This target is a polymerase beta nucleotidyltransferase domain-containing protein from Candidatus Woesearchaeota, and the sequence used may be just one domain of it. Proteins of this family typically transfer a nucleotide onto an acceptor molecule.

Target sequence: MKHRYEVLDVFFNEPLEEHYFREIVRKTGISPNYVAKNLKSLESEELIYKEGKKGGLVLYSANRENLEFIRMKKAKNISLLINSGLVEAIAKALSPKAILLFGSYATGTDTEKSDIDIAVIVHHELEKKIEISKFERLLGRKISIEQISRFPSLSKEMKNGIVNGILLYGYLEAF

The site combines strand residues (Y49, E51, K54, S61, A62) with loop residues (L16, E17, E18, E46, R64, E65, T111, E112, K113). It is rich in acid, with three basic residues, K54, R64 and K113, set among the glutamates. Y49 and L16 offer some less polar surface.

The binder is a 70-residue minibinder that meets this site with its second and third helices.

Starting binder: SQEAMERIFLKKLAKLQKLMKAGNPKAKKIFFKLMRQVDRAYYKGKVSEQFYEEFRAEARASFAEYKASQ

Backbone model:
């Protein structure tokens, strides 16, 4: 169905919030008729819910427990991050061995309140400023960048989080 | 208060868990609705982050057991 992912993006971007019909029309720029068709389709797939009325407004919410919703959101998160230019900026500034995405943004379970967690595997930690505010505005999330010079010295929890993440640049030598 | 709202959510979860244990077919719909309600409460600052994460973990564990028994 046309505009499926544009309508769905409203819920991917703000998965905790309830959204009303005119808000979705405004945010997508798509005709009301196409928005209505897509909302009905997404509801029938259990990707979103039509909530009861609040003050006469019909509201819609993400189904964050739906595995297909999570999987598609993960794919969208990766696409947005790759197209943002952030990886290139980090690579230029830090000359890393590897850059990995981990945490909730990597798994598609992030919310409006979540950070984007970036692990940067480096030979030596550098005191370089990367202009990240433009990427934060573009991606709609705070960005947390951690330089790691000694991967084996990390806690088991941190190591597991990173190795189950997504390799964006270079090669992680985990062993 | 956050404490009052958190107590309300705990009562709702206990009721849902009883429905799940009884095998009630409506438990799935009620589970998803409750999860959306706690998401909104967290977004609005009506419950603490610690309560939110613990509530969701317990609710999901109960739902997984319910699904396995269906």
């Amino acid at each position: 169905m046309k505009h499926r992912y544009e309508v769905l993006d409203v819920f991917f971007n703000e998965p905790l919030e309830e959204h009303y019909f005119r808000e979705i029309v405004r945010k997508t720029g798509i005709s009301p008729n196409y928005v209505a068709k897509n909302l009905k389709s997404l509801e029938s797939e259990e990707l979103i819910y039509k909530e009861g009325k609040k003050g006469g407004l019909v509201l819609y919410s993400a189904n964050r427990e739906n595995l297909e919703f999570i999987r598609m959101k993960k794919a969208k998160n990766i696409s947005l991050l790759i197209n943002s230019g952030l990886v290139e900026a980090i690579a230029k500034a830090l000359s890393p061995k590897a850059i990995l995405l981990f945490g909730s943004y990597a798994t598609g379970t992030d919310t409006e309140k979540s950070d984007i967690d970036i692990a940067v595997i480096v030979h030596h930690e550098l005191e370089k400023k990367i202009e990240i505010s433009k990427f934060e505005r573009l991606l709609g999330r705070k960005i947390s960048i951690e330089q790691i010079s000694r991967f084996p010295s990390l806690s088991k929890e941190m190591k597991n989080g990173i190795v189950n993440g997504i390799l964006l640049y270079g090669y992680l030598e985990a062993f | 208060s956050q404490e009052a709202m958190e107590r309300i959510f705990l009562k709702k979860l206990a009721k849902l868990q009883k429905l799940m244990k009884a095998g009630n077919p409506k438990a799935k719909k009620i589970f998803f609705k409750l999860m959306r309600q706690v998401d909104r409460a967290y977004y609005k600052g009506k419950v603490s982050e610690q309560f939110y994460e613990e509530f969701r973990a317990e609710a999901r564990a109960s739902f997984a057991e319910y699904k396995a028994s269906q």

In the starting model, helix 2 supplies most of the contacts. The binder's K28, R36 and R40 form salt bridges with the target's E46, E51 and E18, while D39 pairs with R64. F31, F32 and M35 lie against E65, and F32 also touches Y49. Y42 reaches L16 and K113, with a hydrogen bond from its own backbone to K113, and Y43 contacts L16, E17 and E112. From helix 3, Y52 hydrogen-bonds to R64, R60 pairs with E65, and R56 sits near the like-charged R64.

The structures are all predicted, and "stronger" or "weaker" is a model's judgement of each variant's interface, not a laboratory measurement. Each step changes the reference, meaning the best design so far.

## Step 1: F32V

With the mutation F32V on helix 2, the modelled interaction stays about the same, so the reference is unchanged. F32 rests on the target's Y49 and E65; V32 keeps only Y49. Elsewhere, the binder's R56 gains a salt bridge with E65. The likely lesson is that the bulk of phenylalanine isn't essential here.

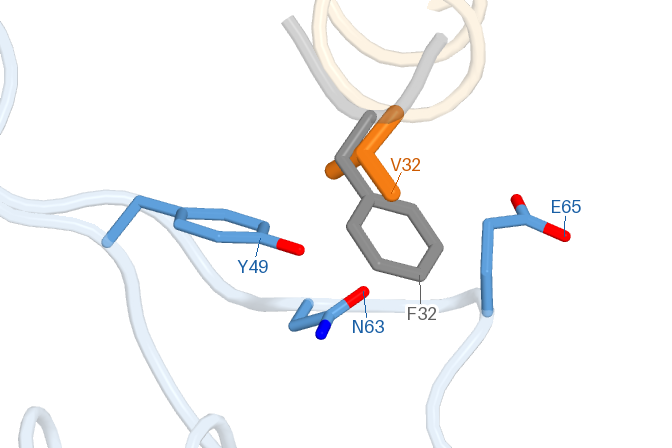
F32V, with the old side chain in gray, the new one in orange and the target's Y49, N63 and E65 in blue. Dashes in these pictures mark polar contacts in a single prediction; a bond that most other predictions lack is treated as absent in the text.

## Step 2: R36L

R36L, also on helix 2, makes the modelled interaction weaker, and the reference stays. R36 lies over the target's Y49 and E51 and forms a salt bridge with E51. The model finds no dependable placement for the variant, so L36's contacts can't be read. Leucine has no charge to offer E51, which probably matters.

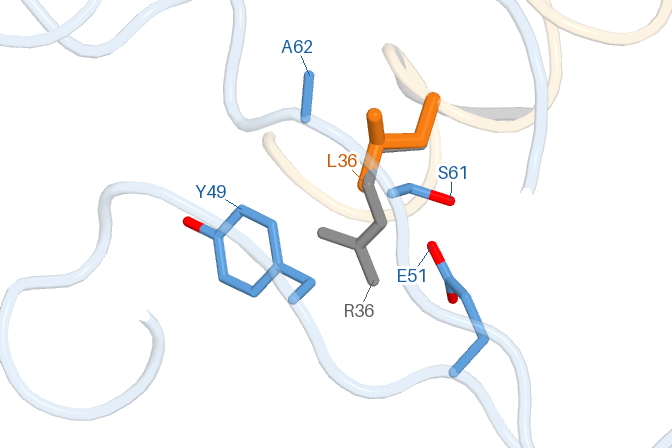
R36L laid onto the earlier design's pose, near the target's Y49, E51, S61 and A62.

## Step 3: R56E

The modelled interaction gets much weaker with R56E on helix 3, and the mutation isn't kept. This one is instructive, because R56 looks like a flaw: it sits near the target's R64, positive beside positive. Yet the model can't place the E56 variant with confidence. The acidic E65 is close by too, so a negative side chain may simply trade one repulsion for another.

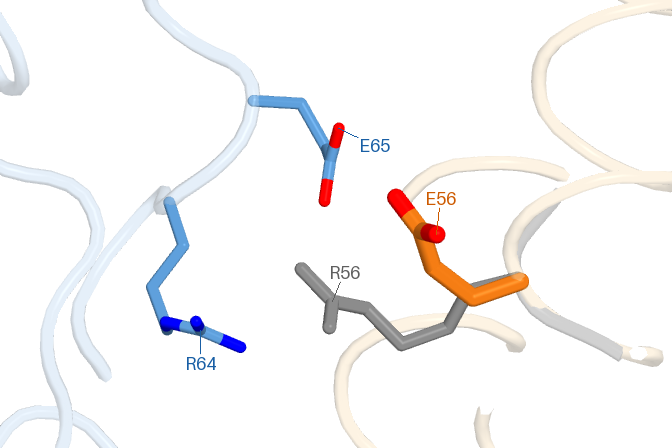
R56E laid onto the earlier design's pose, near the target's R64 and E65.

## Step 4: D39A, R40W and R56E

These three mutations together leave the modelled interaction much weaker, and the reference stands. D39 pairs with the target's R64 and touches L16, while R40 pairs with E18. A39 and W40 can't form those salt bridges, but the variant has no reliable pose to show what replaces them. R56E alone already produces a large loss, so this step can't say how much the other two contribute.

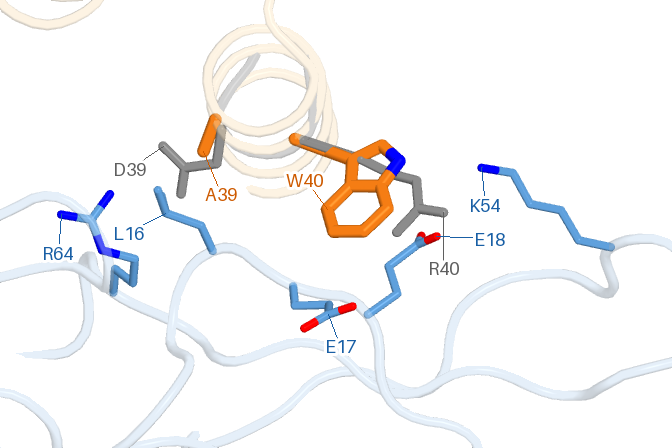
R40W and D39A laid onto the earlier design's pose, near the target's L16, E17, E18, K54 and R64.

## Step 5: R36Q and D39N

Again the modelled interaction is much weaker, this time with R36Q and D39N together, and neither is carried forward. Both replacements are polar and close in size to the originals, but neither is charged. The starting pair forms salt bridges with the target's E51 and R64; the variant's placement is too uncertain to show any new contacts. Polarity without charge is probably a poor substitute here, though the two effects can't be separated.

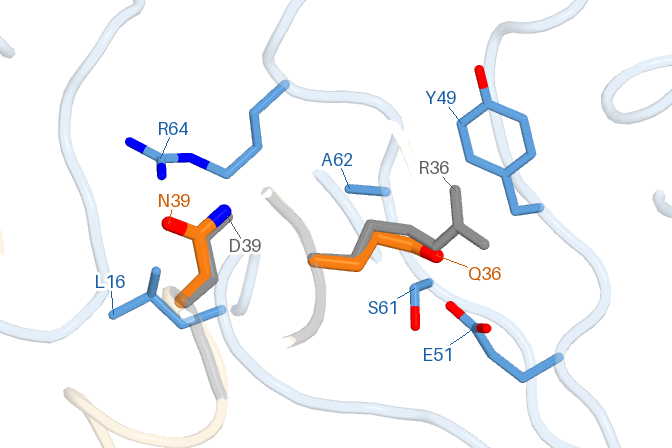
R36Q and D39N laid onto the earlier design's pose, near the target's L16, Y49, E51, S61, A62 and R64.

## Step 6: D39F

D39F on its own gives a weaker modelled interaction, so D39 remains in the reference. The aspartate touches the target's L16 and forms a salt bridge with R64. Phenylalanine might seem suited to L16, but it can't supply the negative charge that R64 pairs with, a likely reason for the loss. The model settles on no trustworthy pose for F39.

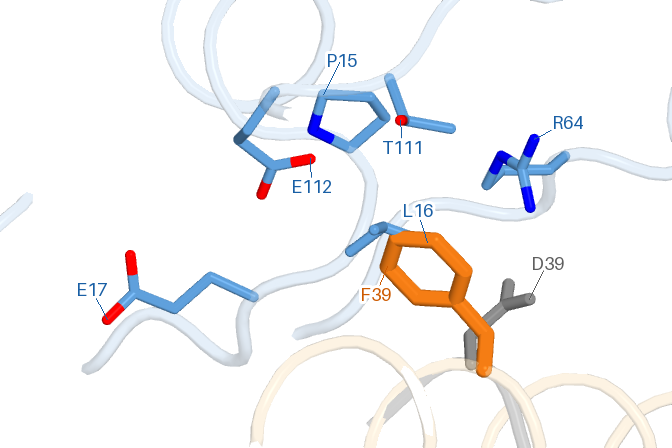
D39F laid onto the earlier design's pose, near the target's P15, L16, E17, R64, T111 and E112.

## Step 7: R60Q

R60Q, on helix 3, makes the modelled interaction stronger and becomes part of the reference. R60 forms a salt bridge with the target's E65; Q60 replaces it with a hydrogen bond to the same residue, while the binder's R56 gains a salt bridge there. Apparently a neutral polar side chain is enough at position 60 when another arginine can serve E65.

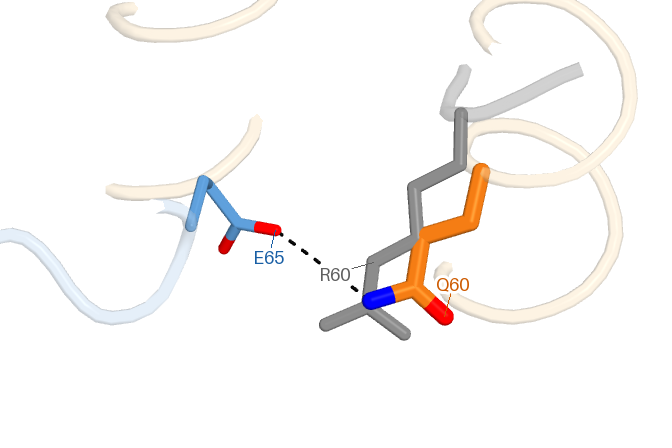
R60Q beside the target's E65.

## Step 8: R36I and Y52F

On the new reference, R36I plus Y52F makes the modelled interaction much weaker, and both are dropped. R36 touches the target's Y49 and pairs with E51, while Y52 hydrogen-bonds to R64. Isoleucine lacks the charge and phenylalanine lacks the hydroxyl, so both polar links are probably lost. No confident model of the variant exists to confirm it, and the step doesn't divide the blame.

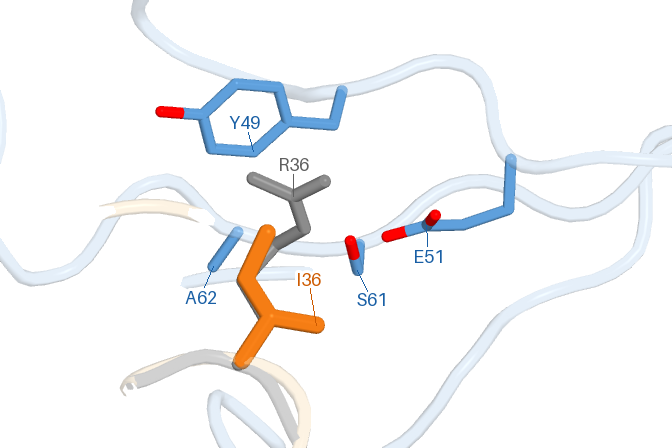
R36I laid onto the earlier design's pose, near the target's Y49, E51, S61 and A62.

## Step 9: F32G and Y43L

With F32G and Y43L together, the modelled interaction gets stronger, and both join the reference. F32 lies against the target's E65, whereas G32 makes only slight contact with Y49. Y43 touches L16 and E17 and hydrogen-bonds to E17; L43 gives up that bond but covers L16, E17 and E112. K28 also gains a salt bridge with E46. Leucine's nonpolar side chain plausibly suits L16, but the gain belongs to the pair.

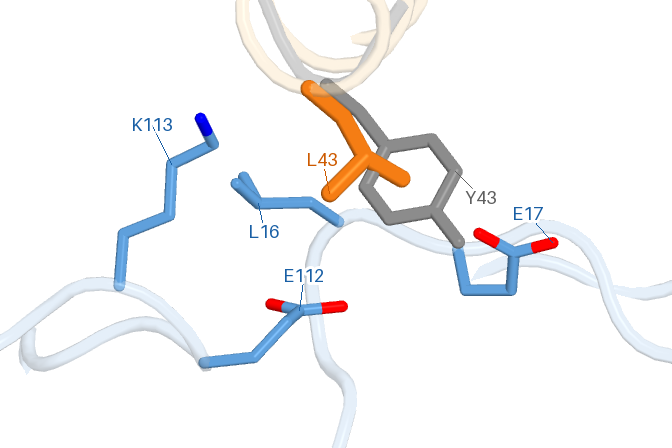
Y43L near the target's L16, E17, E112 and K113.

## Step 10: E54N, E58M and S69A

This helix 3 trio also makes the modelled interaction stronger, and all three mutations are carried forward. None of the positions has a steady contact with the target, either before or after. The contacts therefore don't explain the gain, and nothing here shows which mutation brings it.

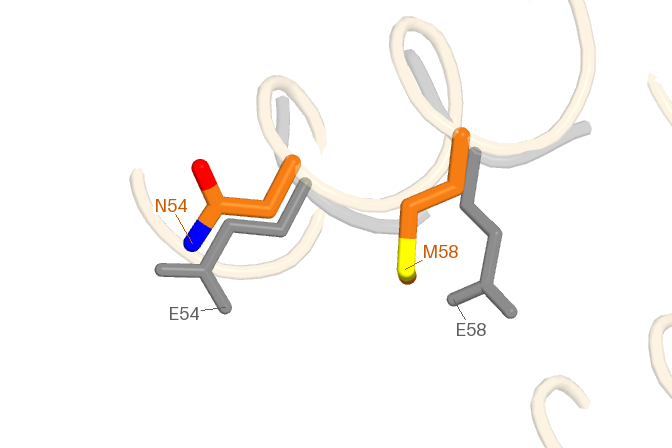
E54N and E58M, with no target residue close enough to be drawn.

## Step 11: R56T

R56T gives a much weaker modelled interaction, so the arginine stays. In the current reference, R56 forms a salt bridge with the target's E65 despite its closeness to R64. T56 keeps no steady contact with the target. Threonine is shorter and uncharged, so it probably can't replace that pairing.

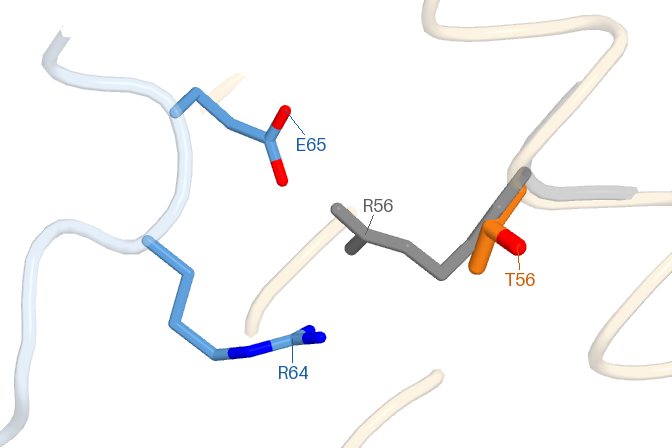
R56T near the target's R64 and E65.

## Step 12: F31Y and L43K

The modelled interaction is weaker with F31Y and L43K, and the reference doesn't change. On paper the contacts look richer: Y31 still lies against the target's E65 and adds a hydrogen bond, while K43 forms salt bridges with E17 and E112. The contact list doesn't explain the loss. It's a useful warning against simply counting polar partners.

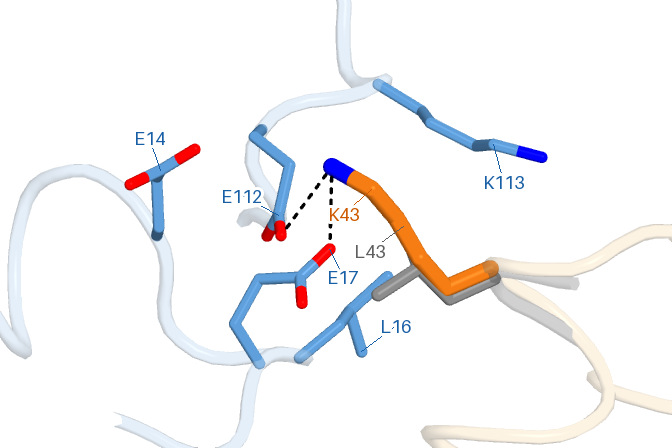
L43K near the target's E14, L16, E17, E112 and K113.

## Step 13: L43Y, Q50E and N54E

Together, L43Y, Q50E and N54E make the modelled interaction weaker, and none is kept. Y43 still covers the target's L16 and E17 and regains a hydrogen bond to E17. Positions 50 and 54 have no steady target contact with either residue. The extra bond evidently doesn't compensate for whatever is lost, and the cause can't be pinned on one mutation.

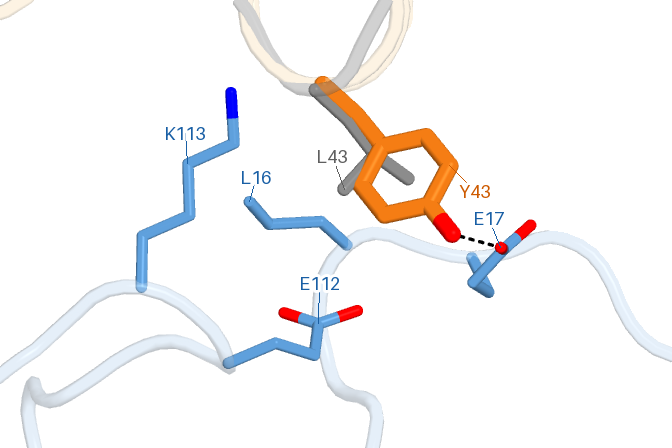
L43Y near the target's L16, E17, E112 and K113.

## Step 14: M35T, R36Y and R56F

This combination leaves the modelled interaction much weaker, and the reference remains as it was. M35 lies against the target's E65, R36 bonds to Y49 and E51, and R56 pairs with E65. The replacements remove two positive charges facing glutamates, a probable contributor to the loss. With no dependable pose, the share due to M35T stays unknown.

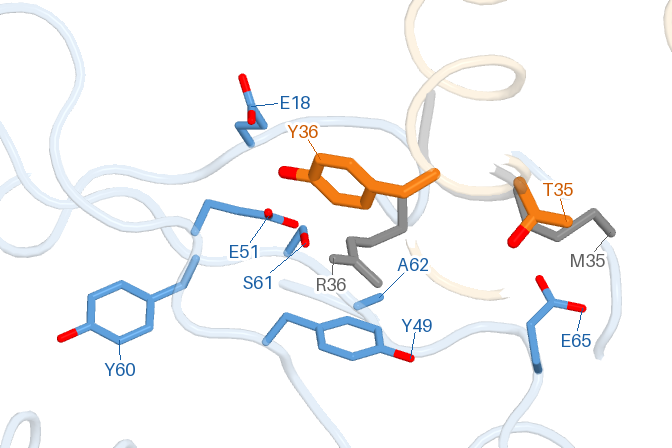
R36Y and M35T laid onto the earlier design's pose, near the target's E18, Y49, E51, Y60, S61, A62 and E65.

## Step 15: L43Y and M58E

L43Y with M58E makes the modelled interaction much weaker, so L43 and M58 both stay. Y43 again hydrogen-bonds to the target's E17 while covering L16 and E17, and position 58 has no steady target contact before or after. As in step 13, the visible contacts don't account for the result.

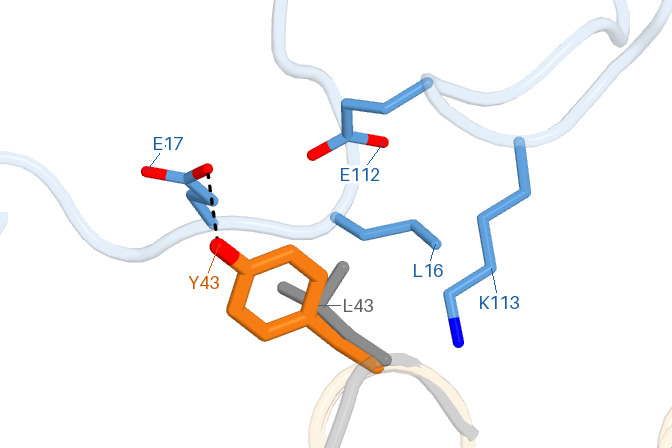
L43Y near the target's L16, E17, E112 and K113, in the variant that also carries M58E.

## Step 16: F31Y and L43W

F31Y and L43W together give a much weaker modelled interaction, and neither is adopted. W43 spreads over the target's L16, E17, E112 and K113 and hydrogen-bonds to E17, while Y31 adds a hydrogen bond to E65. More contact doesn't mean a better prediction here, and the contacts offer no clear reason.

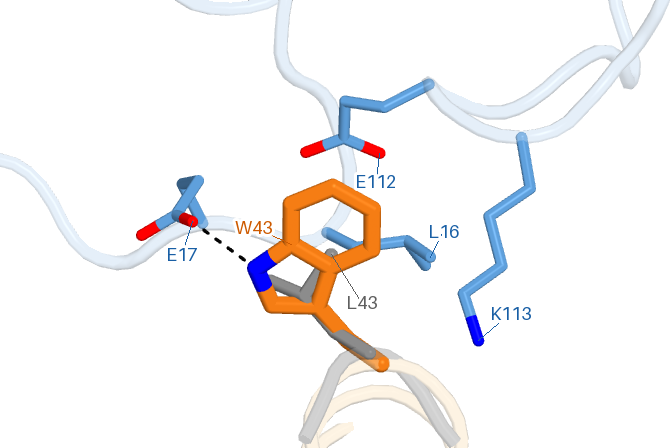
L43W near the target's L16, E17, E112 and K113.

## The final design

The best design is the reference from step 10, carrying R60Q, F32G, Y43L, E54N, E58M and S69A. Its modelled interaction is much stronger than the starting design's, and its interface is predicted with confidence.

Final binder: SQEAMERIFLKKLAKLQKLMKAGNPKAKKIFGKLMRQVDRAYLKGKVSEQFYENFRAMAQASFAEYKAAQ

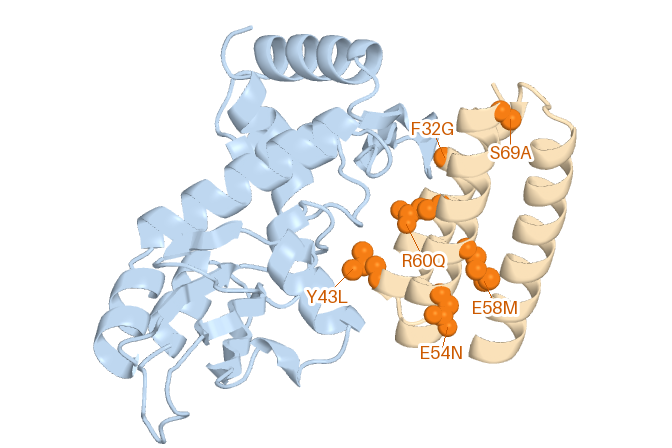
The whole final complex, with the target in pale blue, the binder in pale orange and the side chains that differ from the start as orange spheres.

## What this target wants from a binder

The predictions favor charges matched to the target's own. Position 36 wants a positive side chain facing E51 beside Y49: every uncharged replacement tried there loses, though only leucine was tested alone. Position 39 wants a negative one for R64, and phenylalanine alone fails there. Position 56 wants arginine near E65, despite R64 close by; glutamate and threonine each fail alone.

Position 60 is different, since neutral, polar glutamine does better than arginine. Position 43 seems to favor leucine against L16 and E17, but tyrosine, lysine and tryptophan were only tested against it alongside other mutations. Position 32 doesn't need a large side chain: valine changes nothing, and glycine appears in an improved pair.

Avoid giving up a matched charge for grease or mere polarity, and don't assume that an added hydrogen bond or a wider aromatic surface will help. Residues away from the interface deserve attention too, as step 10 shows, even when the contacts can't say why.